Researcher: The target is a trafficking protein particle complex subunit from Pelagomonas calceolata: MATTQPGVPAPPRPPPAPPAPVPPAVPARKPSPRACAALAVIGKKNRPLAFRVYDANSDAYLRNLILCSLDVVDECAQAQENSRDEFLGVATTVDGRKLYASRTATGITLCAVLDAAAGVPEAHVRACLADARKAYAKCLANPFFKLDGGEITSPVFATRVDEAVRLRLESAAVVRAPPSQRPTPPPTPPR

The starting minibinder is: MTEKEKQEIKEELAAYESAYDKRSESIDARPAMSEKQIIKNTRALNRAFDKYVRKVEKVKEKAQ

Computed backbone of the complex, before any changes:
């Protein structure tokens, strides 16, 4: 890598290189209380710029699912090149999850991984990816944001993406309206 | 990056944001807005985004 992975506190001495990045199927298949498991912004040459992961128990799996799906997203974009519509719809479905994508002519890809059972209308996913693209566009306006600077670390960007997910996707998950009450944990007397 | 370049980027971002809002309003105005008009607004939004990104790339690559 010519560039370090800026914007993330980089450990100075990584452990030995892991084997090929094939995600294990470790995450449980339990229903998630959220409709959207992850959203990613991918730059030119499929360089990852941002991952927002909302299912913390599946972080590595979701990152790898998205990255392994980019070849399929590339194929969808090529097949749709004449439509001039950035939204590609569902690029692939894996393990009960739909991966939605959009791709711009400037080579920016956005992916959102949704639980297929959540019933989120496709128009809402389109709006969410458009909101996330706008959040990225605002990062570009920052004079200190470098095009080769690696992942986006701006808290404002993260907030904007998270709000788009909440307002566009979680609000539209008709089947997955979570209970408003949390289970009562057993009382644990301190001391 | 010069003050002129900062202003040019700000103007292109504003143009992109205006196109974003117009497309969103046309979708929200359904069914009064025709599918043809929504397609037109989507193409305009994508063109404005691409123009904005290309402007930023030109300015920032020159500075590097």
């Amino acid at each position: 890598m010519a560039t370090t992975q800026p914007g993330v506190p980089a450990p100075p001495r990584p452990p030995p290189a892991p084997p090929a990045p094939v995600p294990p199927a470790v995450p449980a298949r339990k229903p998630s209380p959220r409709a959207c498991a992850a959203l990613a912004v991918i730059g030119k040459k499929n360089r990852p710029l941002a991952f927002r992961v909302y299912d913390a128990n599946s972080d590595a799996y979701l990152r790898n699912l998205i990255l392994c799906s980019l070849d399929v997203v590339d194929e969808c974009a090529q097949a749709q090149e004449n439509s001039r519509d950035e939204f590609l719809g569902v690029a692939t479905t894996v393990d009960g999850r739909k991966l939605y994508a959009s791709r711009t002519a400037t080579g920016i890809t956005l992916c959102a991984v949704l639980d297929a059972a959540a019933g989120v209308p496709e128009a809402h996913v389109r709006a969410c990816l458009a909101d996330a693209r706008k959040a990225y566009a605002k990062c570009l306006a920052n004079p200190f944001f470098k095009l080769d600077g690696g992942e986006i670390t701006s808290p404002v960007f993260a907030t904007r993406v998270d709000e788009a997910v909440r307002l566009r996707l979680e609000s539209a998950a008709v089947v997955r309206a979570p209970p408003s009450q949390r289970p009562t944990p057993p009382p644990t007397p301190p001391r | 990056m010069t003050e002129k370049e900062k202003q040019e980027i700000k103007e292109e971002l504003a143009a992109y944001e205006s196109a974003y809002d117009k497309r969103s309003e046309s979708i929200d105005a359904r069914p009064a807005m025709s599918e043809k008009q929504i397609i037109k607004n989507t193409r305009a939004l994508n063109r404005a985004f691409d123009k904005y990104v290309r402007k930023v790339e030109k300015v920032k690559e020159k500075a590097q």

Where does it sit?

Modeller: Its two helices lie against the target helix bearing A130, K134, A137, L140 and A141. Binder helix 2 also reaches the target's K44 and loops around E86, T106 and L147. All structures and outcomes here are predicted, not measured, and real binding may differ.

Researcher: The first trial is V56→W in helix 2, where valine rests against target L140. In the model, does it tighten or loosen the complex?

Modeller: It loosens it greatly, leaving no reliable placement for the binder. Tryptophan is probably too bulky for that space.

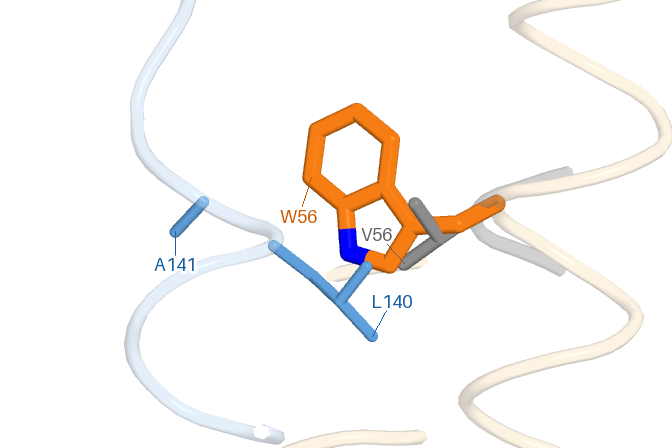
V56→W beside target L140 and A141, with the old side chain gray, the new one orange and target residues blue. Here and below, any dashes link polar atoms that lie close in one sampled model; the discussion ignores those that don't recur across predictions.

Researcher: Next come E17→H, N46→S, Y52→F and K60→R. E17 forms a salt bridge with target K138. N46 hydrogen-bonds to target E86, R133 and the R84 backbone, while Y52 and K60 bond to the backbone around target L140. Is the set predicted to enhance affinity, reduce it or be neutral?

Modeller: It is strongly affinity-reducing in the model, with no dependable pose. Several polar contacts are disturbed together, so no single mutation can be blamed.

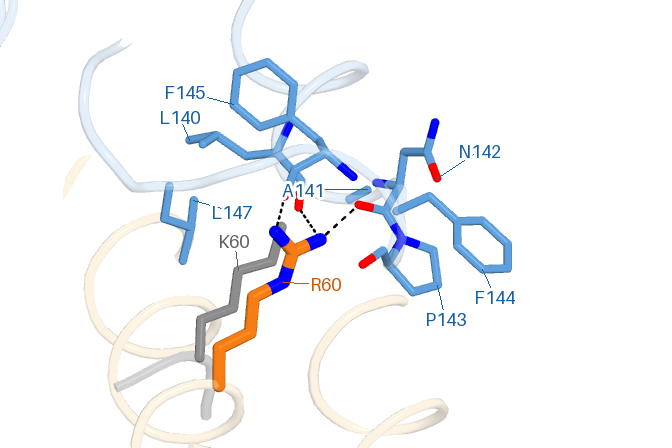
K60→R near target L140, N142, F145 and L147.

Researcher: Consider Y20→K, R43→Y, D50→W and K60→L. Y20 lies on target A130 and K134, R43 on R84 and D50 on T106, while K60 bonds to the target backbone. Is this a stronger predicted binder?

Modeller: No, far weaker, and its position is uncertain. Leucine cannot make lysine's side-chain hydrogen bonds, but that is only one possible cause.

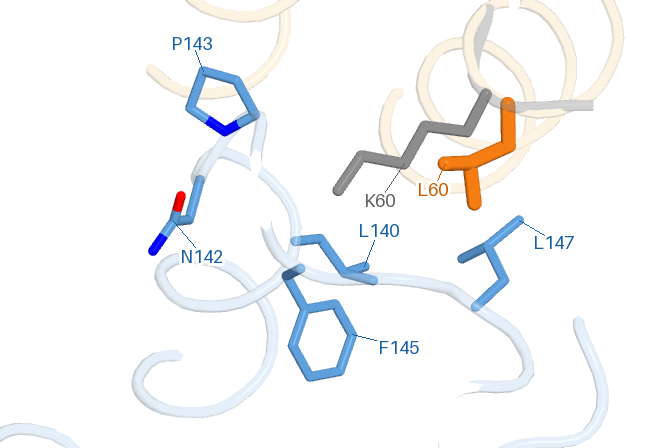
K60→L laid onto the earlier pose, near target L140, N142 and F145.

Researcher: Now take Y20→M, R23→N, R43→L and F49→M. Besides the Y20 and R43 contacts, this involves R23's salt bridge to target E86 and F49's contact with target T104 and R133. How does predicted affinity change?

Modeller: It falls steeply, with no convincing complex. Swapping two rings for flexible methionines may cost packing, though the mutations cannot be separated.

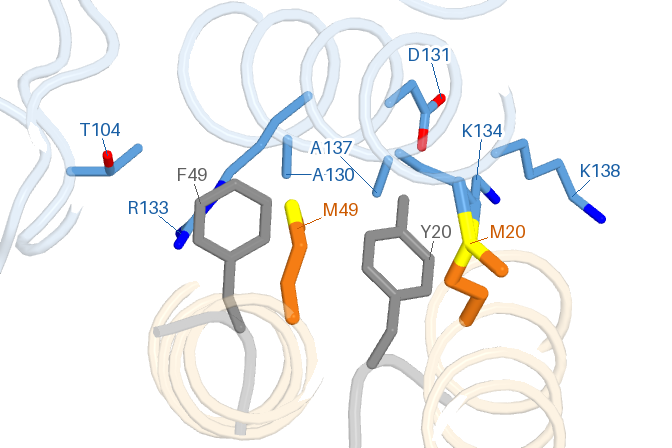
F49→M and Y20→M near target T104, A130, R133 and K134.

Researcher: In helix 1, Y20 covers target A130 and K134 and hydrogen-bonds to D131. What happens to binding with Y20→I alone?

Modeller: It likely goes down. Isoleucine keeps only the K134 contact, although binder V53 gains target L140. A short, branched side chain seems unable to span the ring's patch.

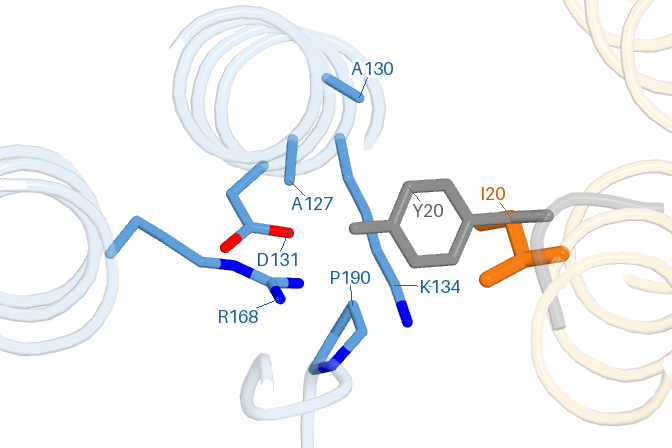
Y20→I near target A130, D131 and K134.

Researcher: Does Y20→F, at that same patch, tighten or loosen the modelled complex?

Modeller: It tightens it and becomes the running best. Phenylalanine lies against target A130, D131 and K134 without the hydrogen bond. The ring seems to be what matters, covering alanine and the hydrocarbon stretch of lysine.

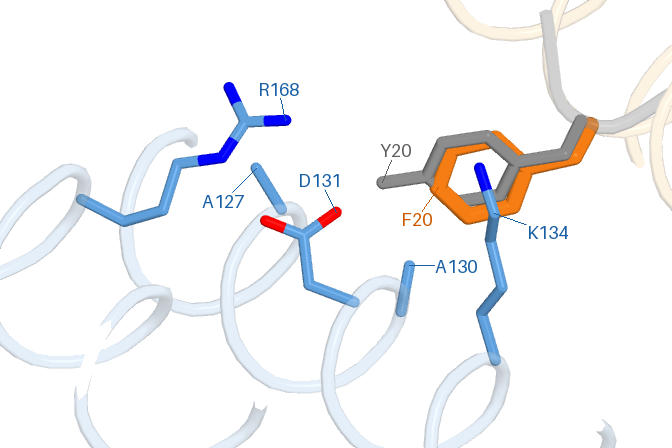
Y20→F near target A130, D131 and K134.

Researcher: With F20 in place, how would you categorise V56→Y, at the contact with target L140?

Modeller: It is predicted to be strongly affinity-reducing, with no trustworthy pose. As with tryptophan, a large ring probably holds the binder helix away from the target.

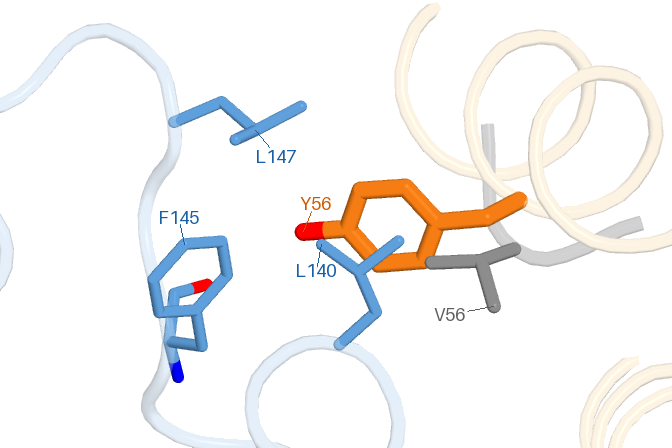
V56→Y near target L140, F145 and L147.

Researcher: L45, in helix 2, only grazes target R133. Is the L45→V variant a stronger binder?

Modeller: Yes, it is predicted to be stronger, and V45 joins the running best. Valine also just brushes R133, so the contacts do not explain the gain.

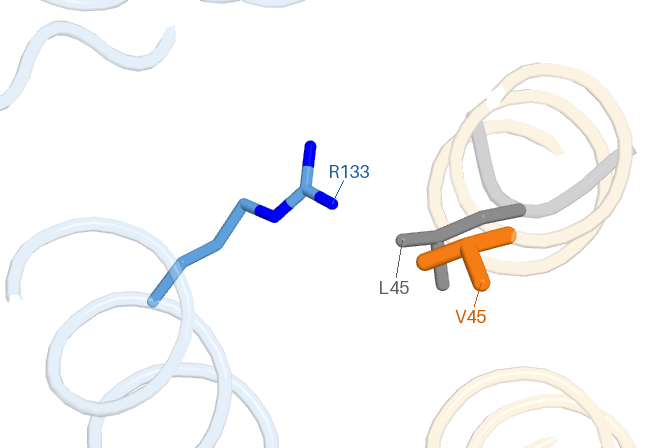
L45→V beside target R133.

Researcher: T42, also in helix 2, has marginal contact with target D85, E86 and R126. Describe the change in predicted affinity from T42→D.

Modeller: It falls sharply. Aspartate makes a salt bridge with R126 but sits near the negative D85. Binder N46 loses its hydrogen bonds to target E86 and the R84 backbone, and binder I9 leaves target A141. Repulsion from the acidic loop plausibly outweighs the new bridge.

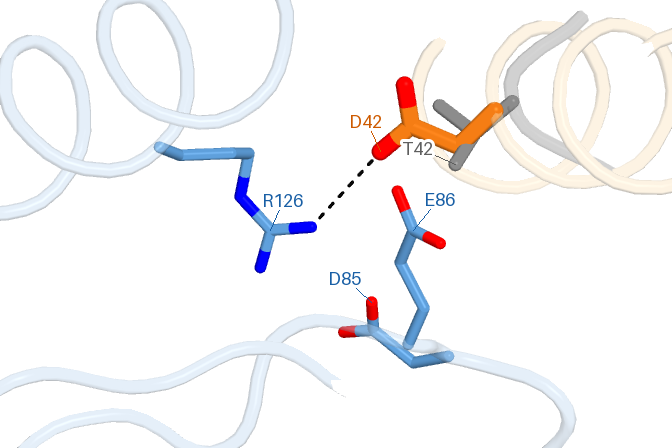
T42→D near target D85, E86 and R126.

Researcher: Next are E11→D, S24→T, Y52→F and V56→A. E11 and S24 have no lasting target contact. Y52 touches target A137 and L140 and bonds to the A137 and A141 backbone, while V56 touches L140. What happens to binding?

Modeller: It likely goes up, and all four enter the running best. D11 and T24 stay clear of the target. F52 nestles against target A137, L140 and A141, and A56 still meets L140. Binder D50 gains a hydrogen bond to target T106, while binder V53 and E57 settle against target L140 and K44 respectively. Trimmer side chains may seat helix 2 better, but no mutation earns the credit alone.

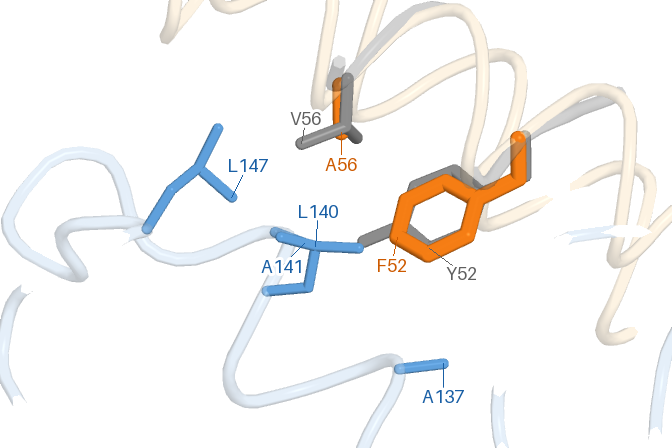
Y52→F and V56→A near target A137, L140 and A141.

Researcher: K60 hydrogen-bonds to the backbone of target L140, N142 and F145, and touches L140 and L147. Does K60→Q tighten or loosen the modelled complex?

Modeller: It loosens it. Glutamine retains the L140 bond and L147 contact but loses the bonds to N142 and F145. Lysine's long reach and positive tip probably suit the backbone oxygens where the target helix ends.

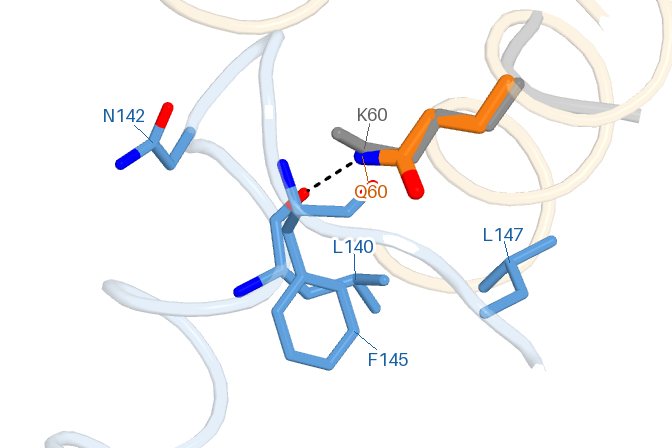
K60→Q near target L140, N142 and F145, with the old binder laid onto the new pose.

Researcher: Categorise L13→I, R43→Y, F52→V and A56→I together. L13 touches target A137, R43 touches R84, F52 covers A137, L140 and A141, and A56 meets L140.

Modeller: The prediction is strongly affinity-reducing. I13 contacts target A141 instead, Y43 keeps R84 and I56 keeps L140, but V52 hardly reaches L140. Losing the ring over that hydrophobic patch is a plausible cause, though it is not isolated.

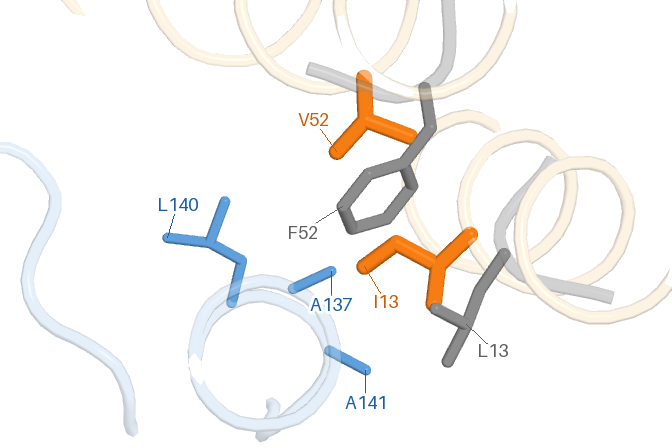
L13→I and F52→V near target A137, L140 and A141.

Researcher: F20 rests on target A130 and K134. Is the F20→D variant a stronger predicted binder?

Modeller: No, weaker. Aspartate forms a salt bridge with K134 but gives up A130, and binder D50 loses its bond to target T106. Charge pairing apparently cannot replace the ring's coverage.

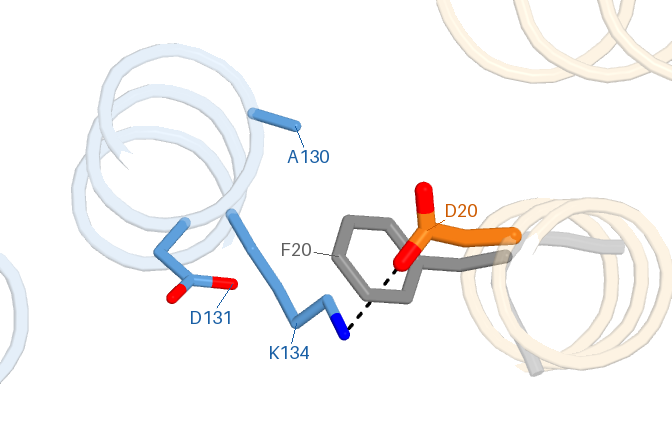
F20→D near target A130, D131 and K134.

Researcher: Now take I9→A, D21→K, R43→K and E57→R. I9 touches target A141, D21 skims K134, R43 lies against R84, and E57 has a salt bridge to K44. How does predicted affinity change?

Modeller: It drops heavily, and no pose is credible. Both charge reversals would put positive groups near target lysines, and alanine offers less packing than isoleucine. Any of these might contribute.

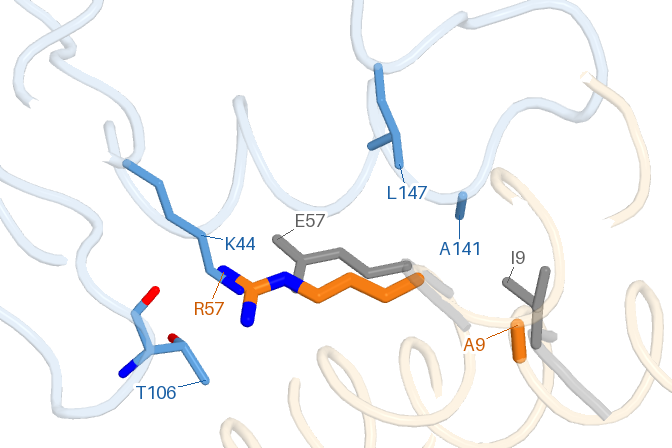
E57→R and I9→A laid onto the earlier pose, near target K44, A141 and L147.

Researcher: Consider Y16→I, N46→D, A56→V and E61→K. Y16 lies on target K134 and A137, N46 bonds to R84, E86 and R133, A56 touches L140, and E61 touches L147. What happens to binding?

Modeller: It likely stays put, and the running best stands. I16 and K61 lose steady contact, while V56 keeps target L140. D46 forms a salt bridge with target R133 but sits near the negative E86. The binder shifts, so its K10 and L13 meet target P143 in place of M1 and K6. Gains and losses may cancel.

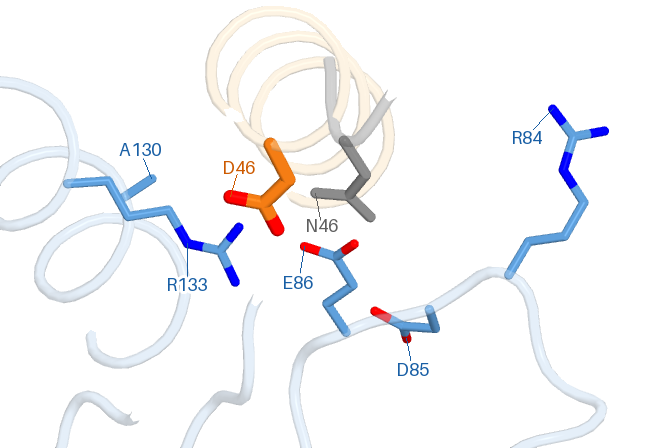
N46→D near target R84, E86 and R133.

Researcher: Does Y16→F alone, at the contact with target K134 and A137, tighten or loosen the modelled complex?

Modeller: It loosens it greatly. The ring keeps both contacts, although binder D50 loses its bond to target T106. The contacts do not explain so large a loss from removing a hydroxyl.

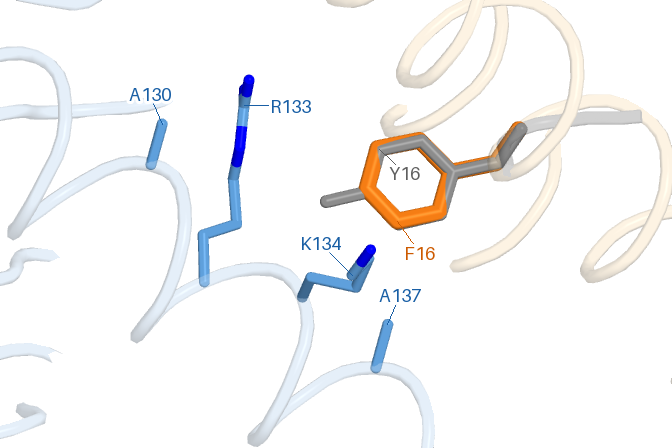
Y16→F near target R133, K134 and A137.

Researcher: How would you categorise Y16→L, facing those same target residues?

Modeller: It is roughly affinity-neutral in the model and is not carried forward. Leucine makes no steady contact, and the binder shifts as in the trial containing I16, with its K10 and L13 on target P143 and E17 on target A141. That rearrangement may compensate, whereas the phenylalanine variant shows no such shift.

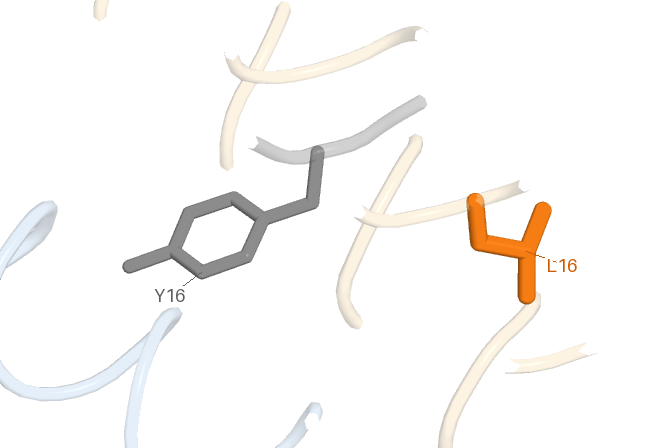
Y16→L, with the old binder laid onto the new pose and no target residue close enough to draw.

Researcher: E61, near the end of helix 2, leans on target L147. Is the E61→A variant a stronger predicted binder?

Modeller: No, it is expected to bind about as well, so E61 stays. Alanine scarcely reaches L147, but binder Q64 picks up target K146 and the L147 backbone. This edge contact seems replaceable.

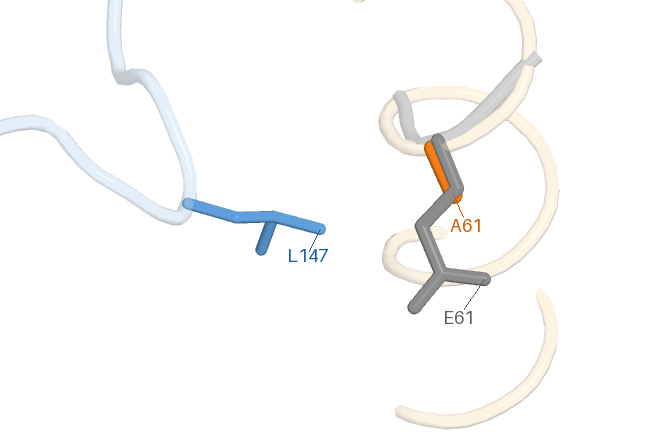
E61→A beside target L147.

Researcher: Which design is best overall?

Modeller: The one carrying E11→D, Y20→F, S24→T, L45→V, Y52→F and V56→A. It has a confident modelled interface and is predicted to bind far better than the start: MTEKEKQEIKDELAAYESAFDKRTESIDARPAMSEKQIIKNTRAVNRAFDKFVRKAEKVKEKAQ

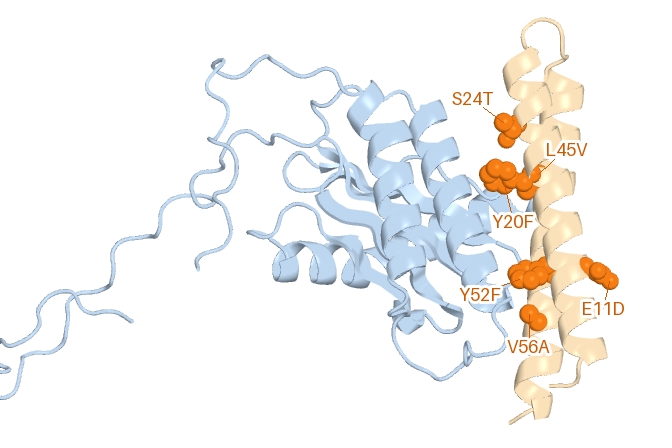
The final complex, with the target pale blue, the binder pale orange and side chains that differ from the start as orange spheres.

Researcher: What does this target want from a binder?

Modeller: The predictions favor hydrophobic coverage of its helix. That means phenylalanine at binder position 20 over target A130 and K134, rather than isoleucine or aspartate, and a small residue at 56 against target L140, rather than a large ring. The best design also uses F49 and F52 around target A137, though neither is tested alone. Valine is preferred to leucine at 45, for unclear reasons.

Around that core, the predictions favor lysine at 60 for the target backbone from L140 to F145. The best design retains binder N46 at target E86 and R133, D50 at T106, and salt bridges from E17 to target K138 and E57 to target K44, though their separate worth is unknown. Binder position 61 tolerates alanine. Avoid aspartate at 42 beside the target's acidic loop, and phenylalanine at 16, where tyrosine or leucine fares much better in the model.